Researcher: The target is beta-L-arabinobiosidase (hypBA2) from Bifidobacterium longum subsp. longum: TNVDSASKSTTNVAKDADVTGTTYAEKDTNYPAKNAVDGKTVMESFWGTKGSENKTDTLNIKFKDGKQKIDDIRLYFYQSSSSQTISGYAEPANYKLEYQKDDGTWAPIADQVRTPNYAGANYNRIQFTPVETTTIRVTFTPQAGMAVGVKEIEAYNT

The starting antibody Fv, numbered sequentially along each chain, is: VH: QVQLVQSGAEVKKPGASVKVSCKAFGYTFTSADLHWVRQAPGQGLEWVGGIHPNSGGTNYAQKFQGRVTMTRDTSISTAYMELSRLRSDDTAVYYCARIWKAFEAFDIWGQGTMVTVSS VL: DIQMTQSPSSVSASVGDRVTIACRASESISSYLNWYQQRPGKAPQLLIYAASRLQSGVPSRFSGSGSGTDFTLTINSLQPEDFATYYCQQSDTWPYTFGGGTKLEIK

Predicted complex (target, then binder):
Amino acid sequence: TNVDSASKSTTNVAKDADVTGTTYAEKDTNYPAKNAVDGKTVMESFWGTKGSENKTDTLNIKFKDGKQKIDDIRLYFYQSSSSQTISGYAEPANYKLEYQKDDGTWAPIADQVRTPNYAGANYNRIQFTPVETTTIRVTFTPQAGMAVGVKEIEAYNT
Amino acid sequence: QVQLVQSGAEVKKPGASVKVSCKAFGYTFTSADLHWVRQAPGQGLEWVGGIHPNSGGTNYAQKFQGRVTMTRDTSISTAYMELSRLRSDDTAVYYCARIWKAFEAFDIWGQGTMVTVSS
Amino acid sequence: DIQMTQSPSSVSASVGDRVTIACRASESISSYLNWYQQRPGKAPQLLIYAASRLQSGVPSRFSGSGSGTDFTLTINSLQPEDFATYYCQQSDTWPYTFGGGTKLEIK
């Protein structure tokens, strides 16, 4: 993939993905899981975990167009600030990235390079040895006393 | 080279407090969390807690809630762990360690700081 | 909290031997298990992450396997420098917990 420039793409394959299987989604709330895949990173359109009783919550992303080759994931977190009025949200303490293998089992995405290494307040880029998969999932551990808001997750083959 | 350098050994009486420092070299201090792990003499490893250096946010093992405080000074790339109301069973080597967030693995460790609590 | 049980607590083996160390989690941790080597008087060092991935610079005689609750660390063709204590650590759920350690003594 690193020598195959003809297969590189600027297409976000996570856009409009099926988010069924996400562990906490108050479907009738302001912050449903579909907000994380709607293509918007600058608005208060995010998936929010406020009110969850789970220790962690998992965002499940099944690509609209089936099996994709990806090597680059971008995560955008909602953070409460003086310019954003929704309280109780901060970047997660950590997040775990997994992909679904052909046999239906899950594996961690290996060889990750994260920029930044911890969850940054807004933009996070994760580069890795390419995987071919229909589905990724991200499991978030919140900071103590806070909820996680995901404005967008994007996936690319760069 | 990437390195974590800790303050020197401490001898304390029961009921006192101790503050151990951990200075980072060779990487951007705010780019990675620092955690503290202790090891009593002849015993295994026990996680104490961690700090997110950019935000200052902390998470502590329940056993240490109310007795441990983790802080940092980003201007000198240094993290601190303070443990109060010391008991003899707090005698241990205290390590700071950098966490590799993708797998929550401790990829760089300080040399350790022996804290001895004796009456 | 997730309890991590290591076995054996110690093992004595000769240079060139194959040694297997087991680690069991009290509940599933998927593949979020790391292995560390601690030489006497030194800080631990990361050997294996994600159950089976070797950390950079770790010799290929080390390998890890397992998922769920049962994991193994294998050292093929044991060398004198492998004298150390080995710890597993789960990274699935806070608090992070470690196994009790396995002390490897070279005959």

Modeller: All structures and outcomes here are computed predictions, not measurements.

Researcher: Where does VH Ser55Lys + Ala102Tyr + Phe103Leu land relative to the start?

Modeller: Far below it in predicted binding, so the start remains the incumbent. Originally, in CDR-H3, VH Ala102 rests against target Gln112 and VH Phe103 grazes target Pro108 to Ala110 and Gln112. VH Ser55 in CDR-H2 skims target Glu91. The variant has no reliable pose to explain the loss.

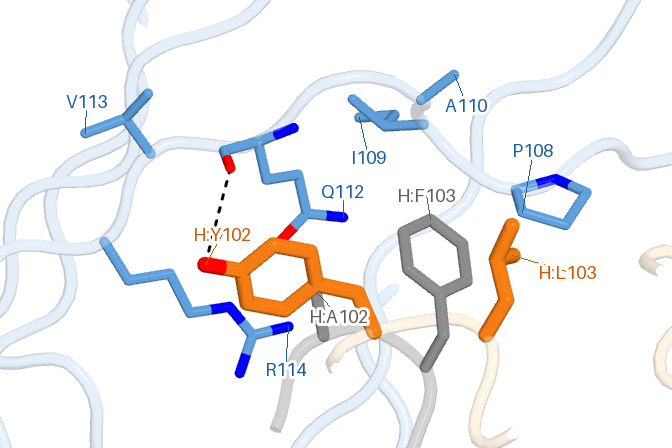
VH Ala102Tyr + Phe103Leu near target Pro108, Gln112 and Arg114, with old side chains gray, new ones orange and target residues blue. Dashes in these pictures mark polar contacts in a single prediction; the text goes by what most predictions agree on, which may be fewer bonds.

Researcher: True or false: VH Asn54Val + Phe103Arg + Glu104Tyr binds less tightly than the incumbent.

Modeller: True, far less tightly, as modelled. In the incumbent, VH Asn54 hydrogen-bonds to target Tyr118, while VH Glu104 bonds to target Asn94 and forms a salt bridge with target Lys96. Losing those polar partners may hurt, but the new contacts are uncertain.

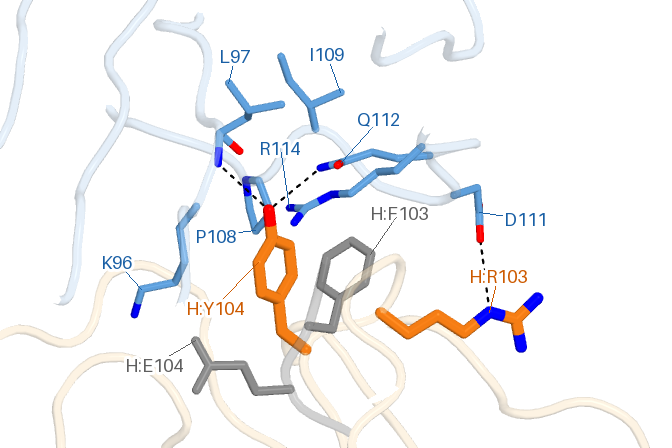
VH Phe103Arg + Glu104Tyr with target Lys96, Asp111 and Gln112.

Researcher: Assess whether VH Ala32Tyr + Gly50Trp + Phe103Tyr damages binding.

Modeller: It doesn't; predicted binding improves, and this becomes the incumbent. VH Tyr103 packs against target Ala110 and Gln112 and hydrogen-bonds to the target backbone at Ile109, Asp111 and Gln112. Its added hydroxyl plausibly suits that loop's exposed peptide groups. VH Tyr32 in CDR-H1 settles against target Asn117, while VH Trp50 makes no consistent contact. Target Lys96 switches its salt bridge from VH Glu104 to VL Asp92. No single mutation can take the credit.

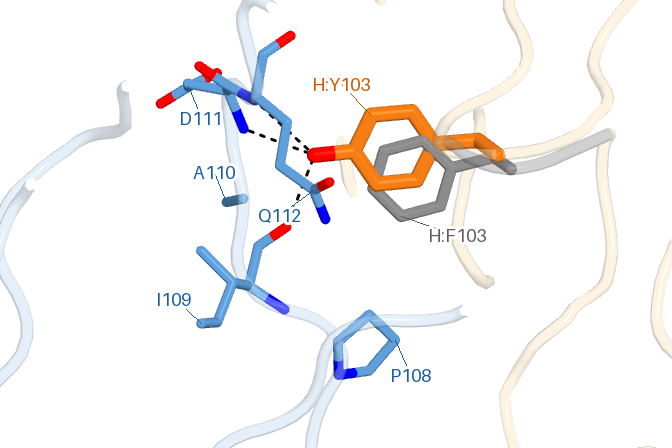
VH Phe103Tyr beside target Pro108 through Gln112.

Researcher: Would VH Ser31Gly + Asp33Tyr + Tyr103Asn be a step backward?

Modeller: Yes, predicted binding worsens sharply, leaving no dependable pose. Beforehand, the VH Ser31 backbone bonds to target Asn117, and VH Asp33 has no stable partner. Asparagine may be too short to replace VH Tyr103, though the other mutations could contribute.

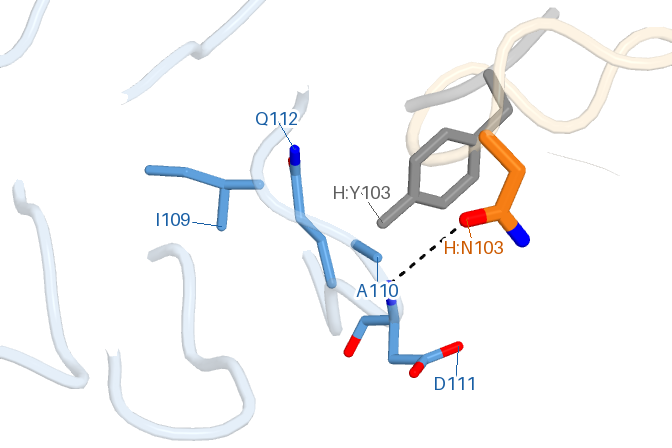
VH Tyr103Asn beside target Ile109 through Gln112.

Researcher: Where does VH Asp33Arg + Glu104Tyr rank against the incumbent?

Modeller: Far below it, by prediction. It removes two negative charges, including VH Glu104, which hydrogen-bonds to target Asn94. Altered charge or added bulk could be responsible, but the variant's placement is too uncertain to tell.

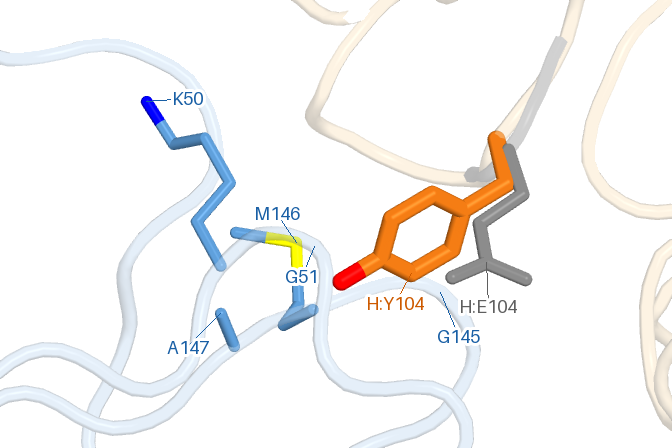
VH Glu104Tyr near target Lys50 and Met146, with the old binder laid onto the new pose.

Researcher: True or false: VH Tyr32Ala + Trp50Gly + VL Ser31Asn weakens binding.

Modeller: True, predicted binding falls steeply, with no trustworthy pose. In the incumbent, VH Tyr32 meets target Asn117 and VL Ser31 in CDR-L1 meets target Pro108. Keeping VH Tyr103 is not enough here, although the two reversions cannot be separated from the VL mutation.

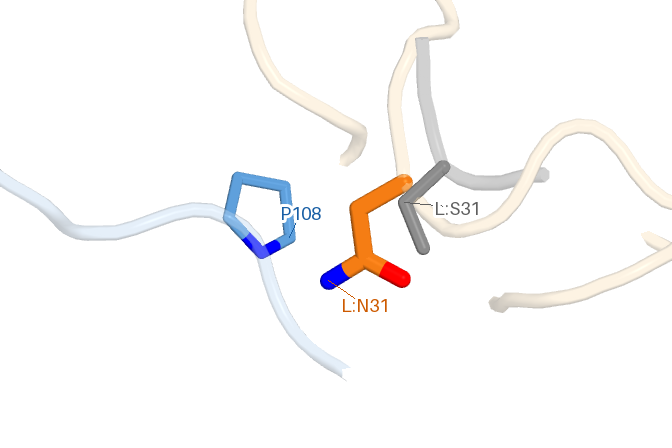
VL Ser31Asn beside target Pro108.

Researcher: Does VH Asp33Phe + Gly57Asn + VL Trp94Tyr damage binding?

Modeller: It doesn't; computed binding improves, and all three carry forward. VH Phe33 packs against target Tyr118, where aspartate had no lasting contact, suggesting that this ring favors a nonpolar neighbor. VH Ser31 loses its bond to target Asn117. Neither VH Asn57 in CDR-H2 nor VL Tyr94 in CDR-L3 touches the target consistently, so their share is unclear.

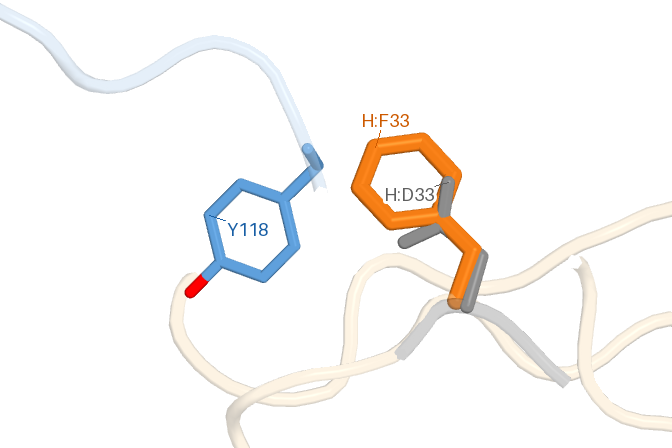
VH Asp33Phe beside target Tyr118.

Researcher: Would VH Lys101Thr + VL Tyr32Asn set the binder back?

Modeller: No, the prediction is more like standing still, and the incumbent stays. VH Thr101 in CDR-H3 still bonds to target Asn94 and Asn117 but loses lysine's packing against Asn94 and Tyr118. VL Asn32 keeps contact with target Lys96, giving up Glu98 and Pro108. New packing of VH Phe33 and Trp50 against target Ala93 may compensate.

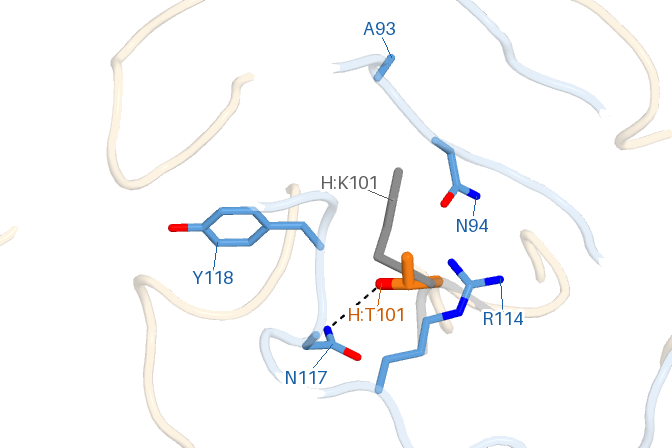
VH Lys101Thr among target Asn94, Asn117 and Tyr118.

Researcher: Where does VL Arg53Thr + Tyr94Trp land?

Modeller: Far below the incumbent in the predictions, without a credible pose. VL Arg53 in CDR-L2 lies against target Ala110 and forms a salt bridge with target Asp111, which short, neutral threonine cannot do. Earlier designs tolerate VL Trp94, so the arginine's loss is the likelier cause, though unproven.

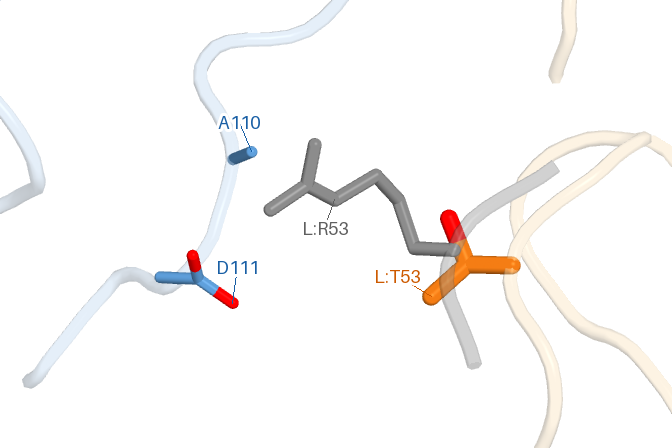
VL Arg53Thr beside target Ala110 and Asp111.

Researcher: True or false: VH Asn54Met + Lys101Trp binds less tightly than the incumbent.

Modeller: False; expected binding is roughly equal, and neither mutation is kept. VH Met54 only brushes target Tyr118, like the asparagine it replaces. VH Trp101 covers target Ala93, Asn94, Asn117 and Tyr118 but loses the position's backbone hydrogen bonds, perhaps an even trade.

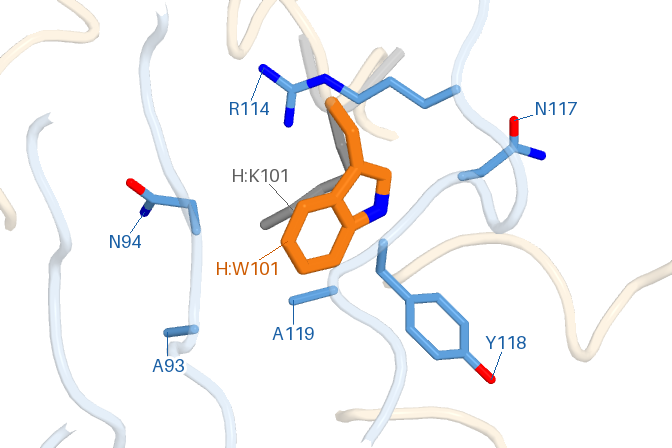
VH Lys101Trp among target Ala93, Asn94, Asn117 and Tyr118.

Researcher: Assess whether VH Ser31His + Tyr103Leu harms binding.

Modeller: It does; modelled binding suffers badly, and the pose is unresolved. VH Ser31 has only glancing contact in the incumbent, whereas VH Tyr103 bonds to the target backbone. Leucine lacks both its ring and its hydroxyl, a plausible cause.

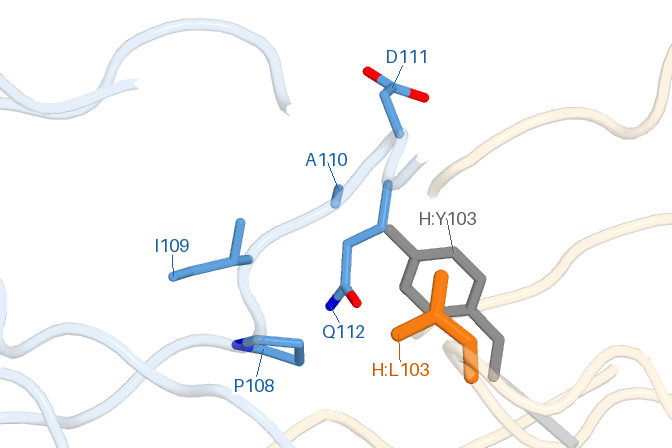
VH Tyr103Leu beside target Pro108 through Gln112.

Researcher: Would VH Tyr103Met alone be a step backward?

Modeller: Yes, predicted binding worsens greatly, which isolates this position's importance. There is no convincing pose, but I infer that a flexible hydrophobic chain cannot replace a rigid ring holding a hydroxyl against the target loop.

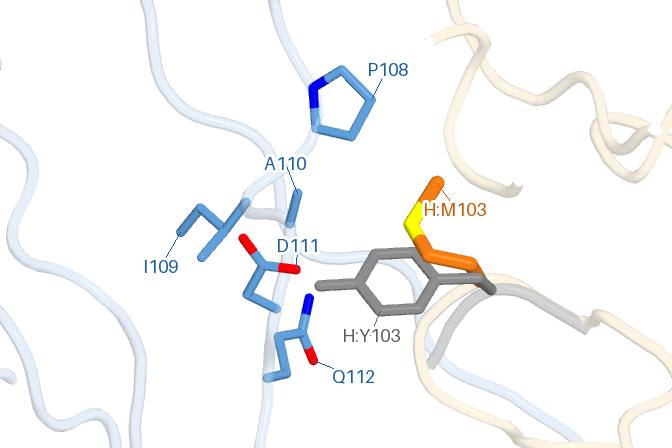
VH Tyr103Met beside target Pro108 through Gln112.

Researcher: Where does VH Lys101His + VL Asp92Trp stand against the incumbent?

Modeller: Far above it in predicted binding, so it takes over. VL Trp92 in CDR-L3 gives up the salt bridge to target Lys96, keeps its backbone bond there, and packs against target Lys96 and Thr139. The broad indole may suit lysine's hydrocarbon stem. VH His101 still lies against target Asn117 and Tyr118, without the earlier backbone bonds. Elsewhere, VH Asn57 bonds to target Gln143 and VL Asp1 pairs with target Lys55, while VH Glu104 loses its bond to target Asn94. The gain belongs to the pair.

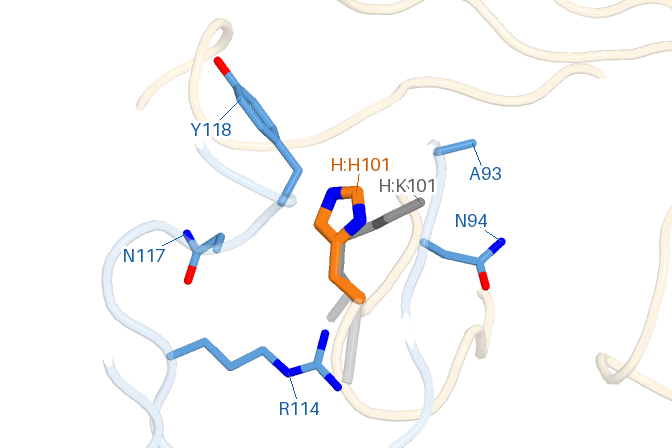
VH Lys101His among target Asn94, Asn117 and Tyr118.

Researcher: True or false: VH Tyr32Leu + Thr58Trp + Ala102Glu loosens binding.

Modeller: True, predicted binding is weaker, so the incumbent holds. VH Leu32 still meets target Asn117, VH Trp58 still just skims target Ala144, and VH Glu102 still contacts target Gln112 and Arg114. Those contacts don't explain the drop, although VL Tyr32 and Tyr94 lose hydrogen bonds to target Leu97 and Asn94, respectively.

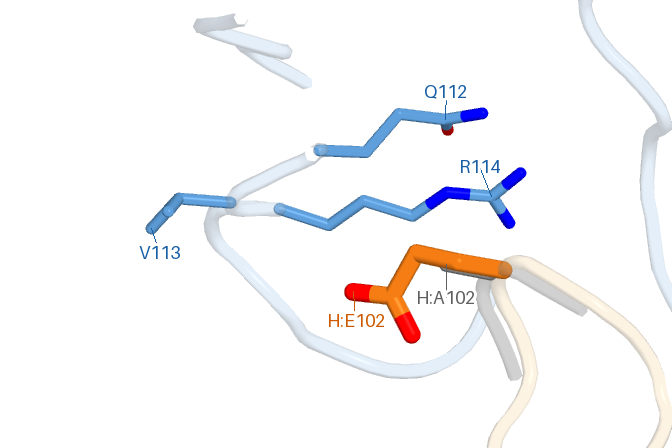
VH Ala102Glu beside target Gln112 through Arg114.

Researcher: Which design is best overall?

Modeller: The one carrying VH Ala32Tyr + Asp33Phe + Gly50Trp + Gly57Asn + Lys101His + Phe103Tyr and VL Asp92Trp + Trp94Tyr, predicted to bind far better than the start: VH: QVQLVQSGAEVKKPGASVKVSCKAFGYTFTSYFLHWVRQAPGQGLEWVGWIHPNSGNTNYAQKFQGRVTMTRDTSISTAYMELSRLRSDDTAVYYCARIWHAYEAFDIWGQGTMVTVSS VL: DIQMTQSPSSVSASVGDRVTIACRASESISSYLNWYQQRPGKAPQLLIYAASRLQSGVPSRFSGSGSGTDFTLTINSLQPEDFATYYCQQSWTYPYTFGGGTKLEIK

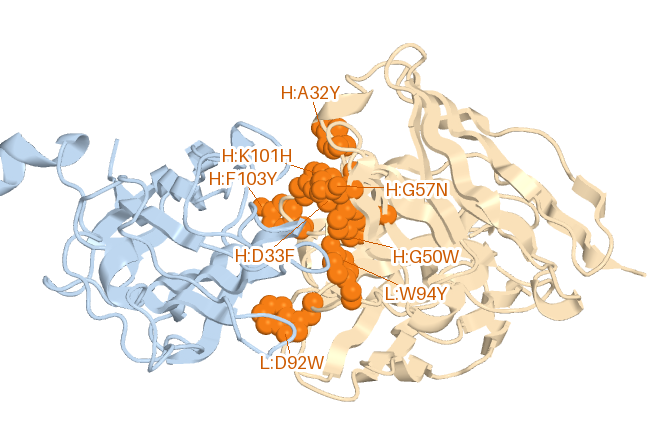
The final complex, target pale blue and binder pale orange, with side chains that differ from the start as orange spheres.

Researcher: What does this target want from a binder?

Modeller: The predictions most clearly favor tyrosine at VH 103, bonding to the backbone of target Ile109, Asp111 and Gln112. From grouped mutations, they also favor aromatics at VH 32, 33 and 101 around target Asn117 and Tyr118, though VH 101 tolerates varied side chains. Likewise, they favor VL Trp92 against target Lys96 and Thr139, with VH Trp50 and VL Tyr94 against target Ala93.

They argue against methionine at VH 103, and probably leucine, asparagine and arginine. More tentatively, they favor keeping VH Ala102 small, avoiding tyrosine at VH 104 and retaining VL Arg53.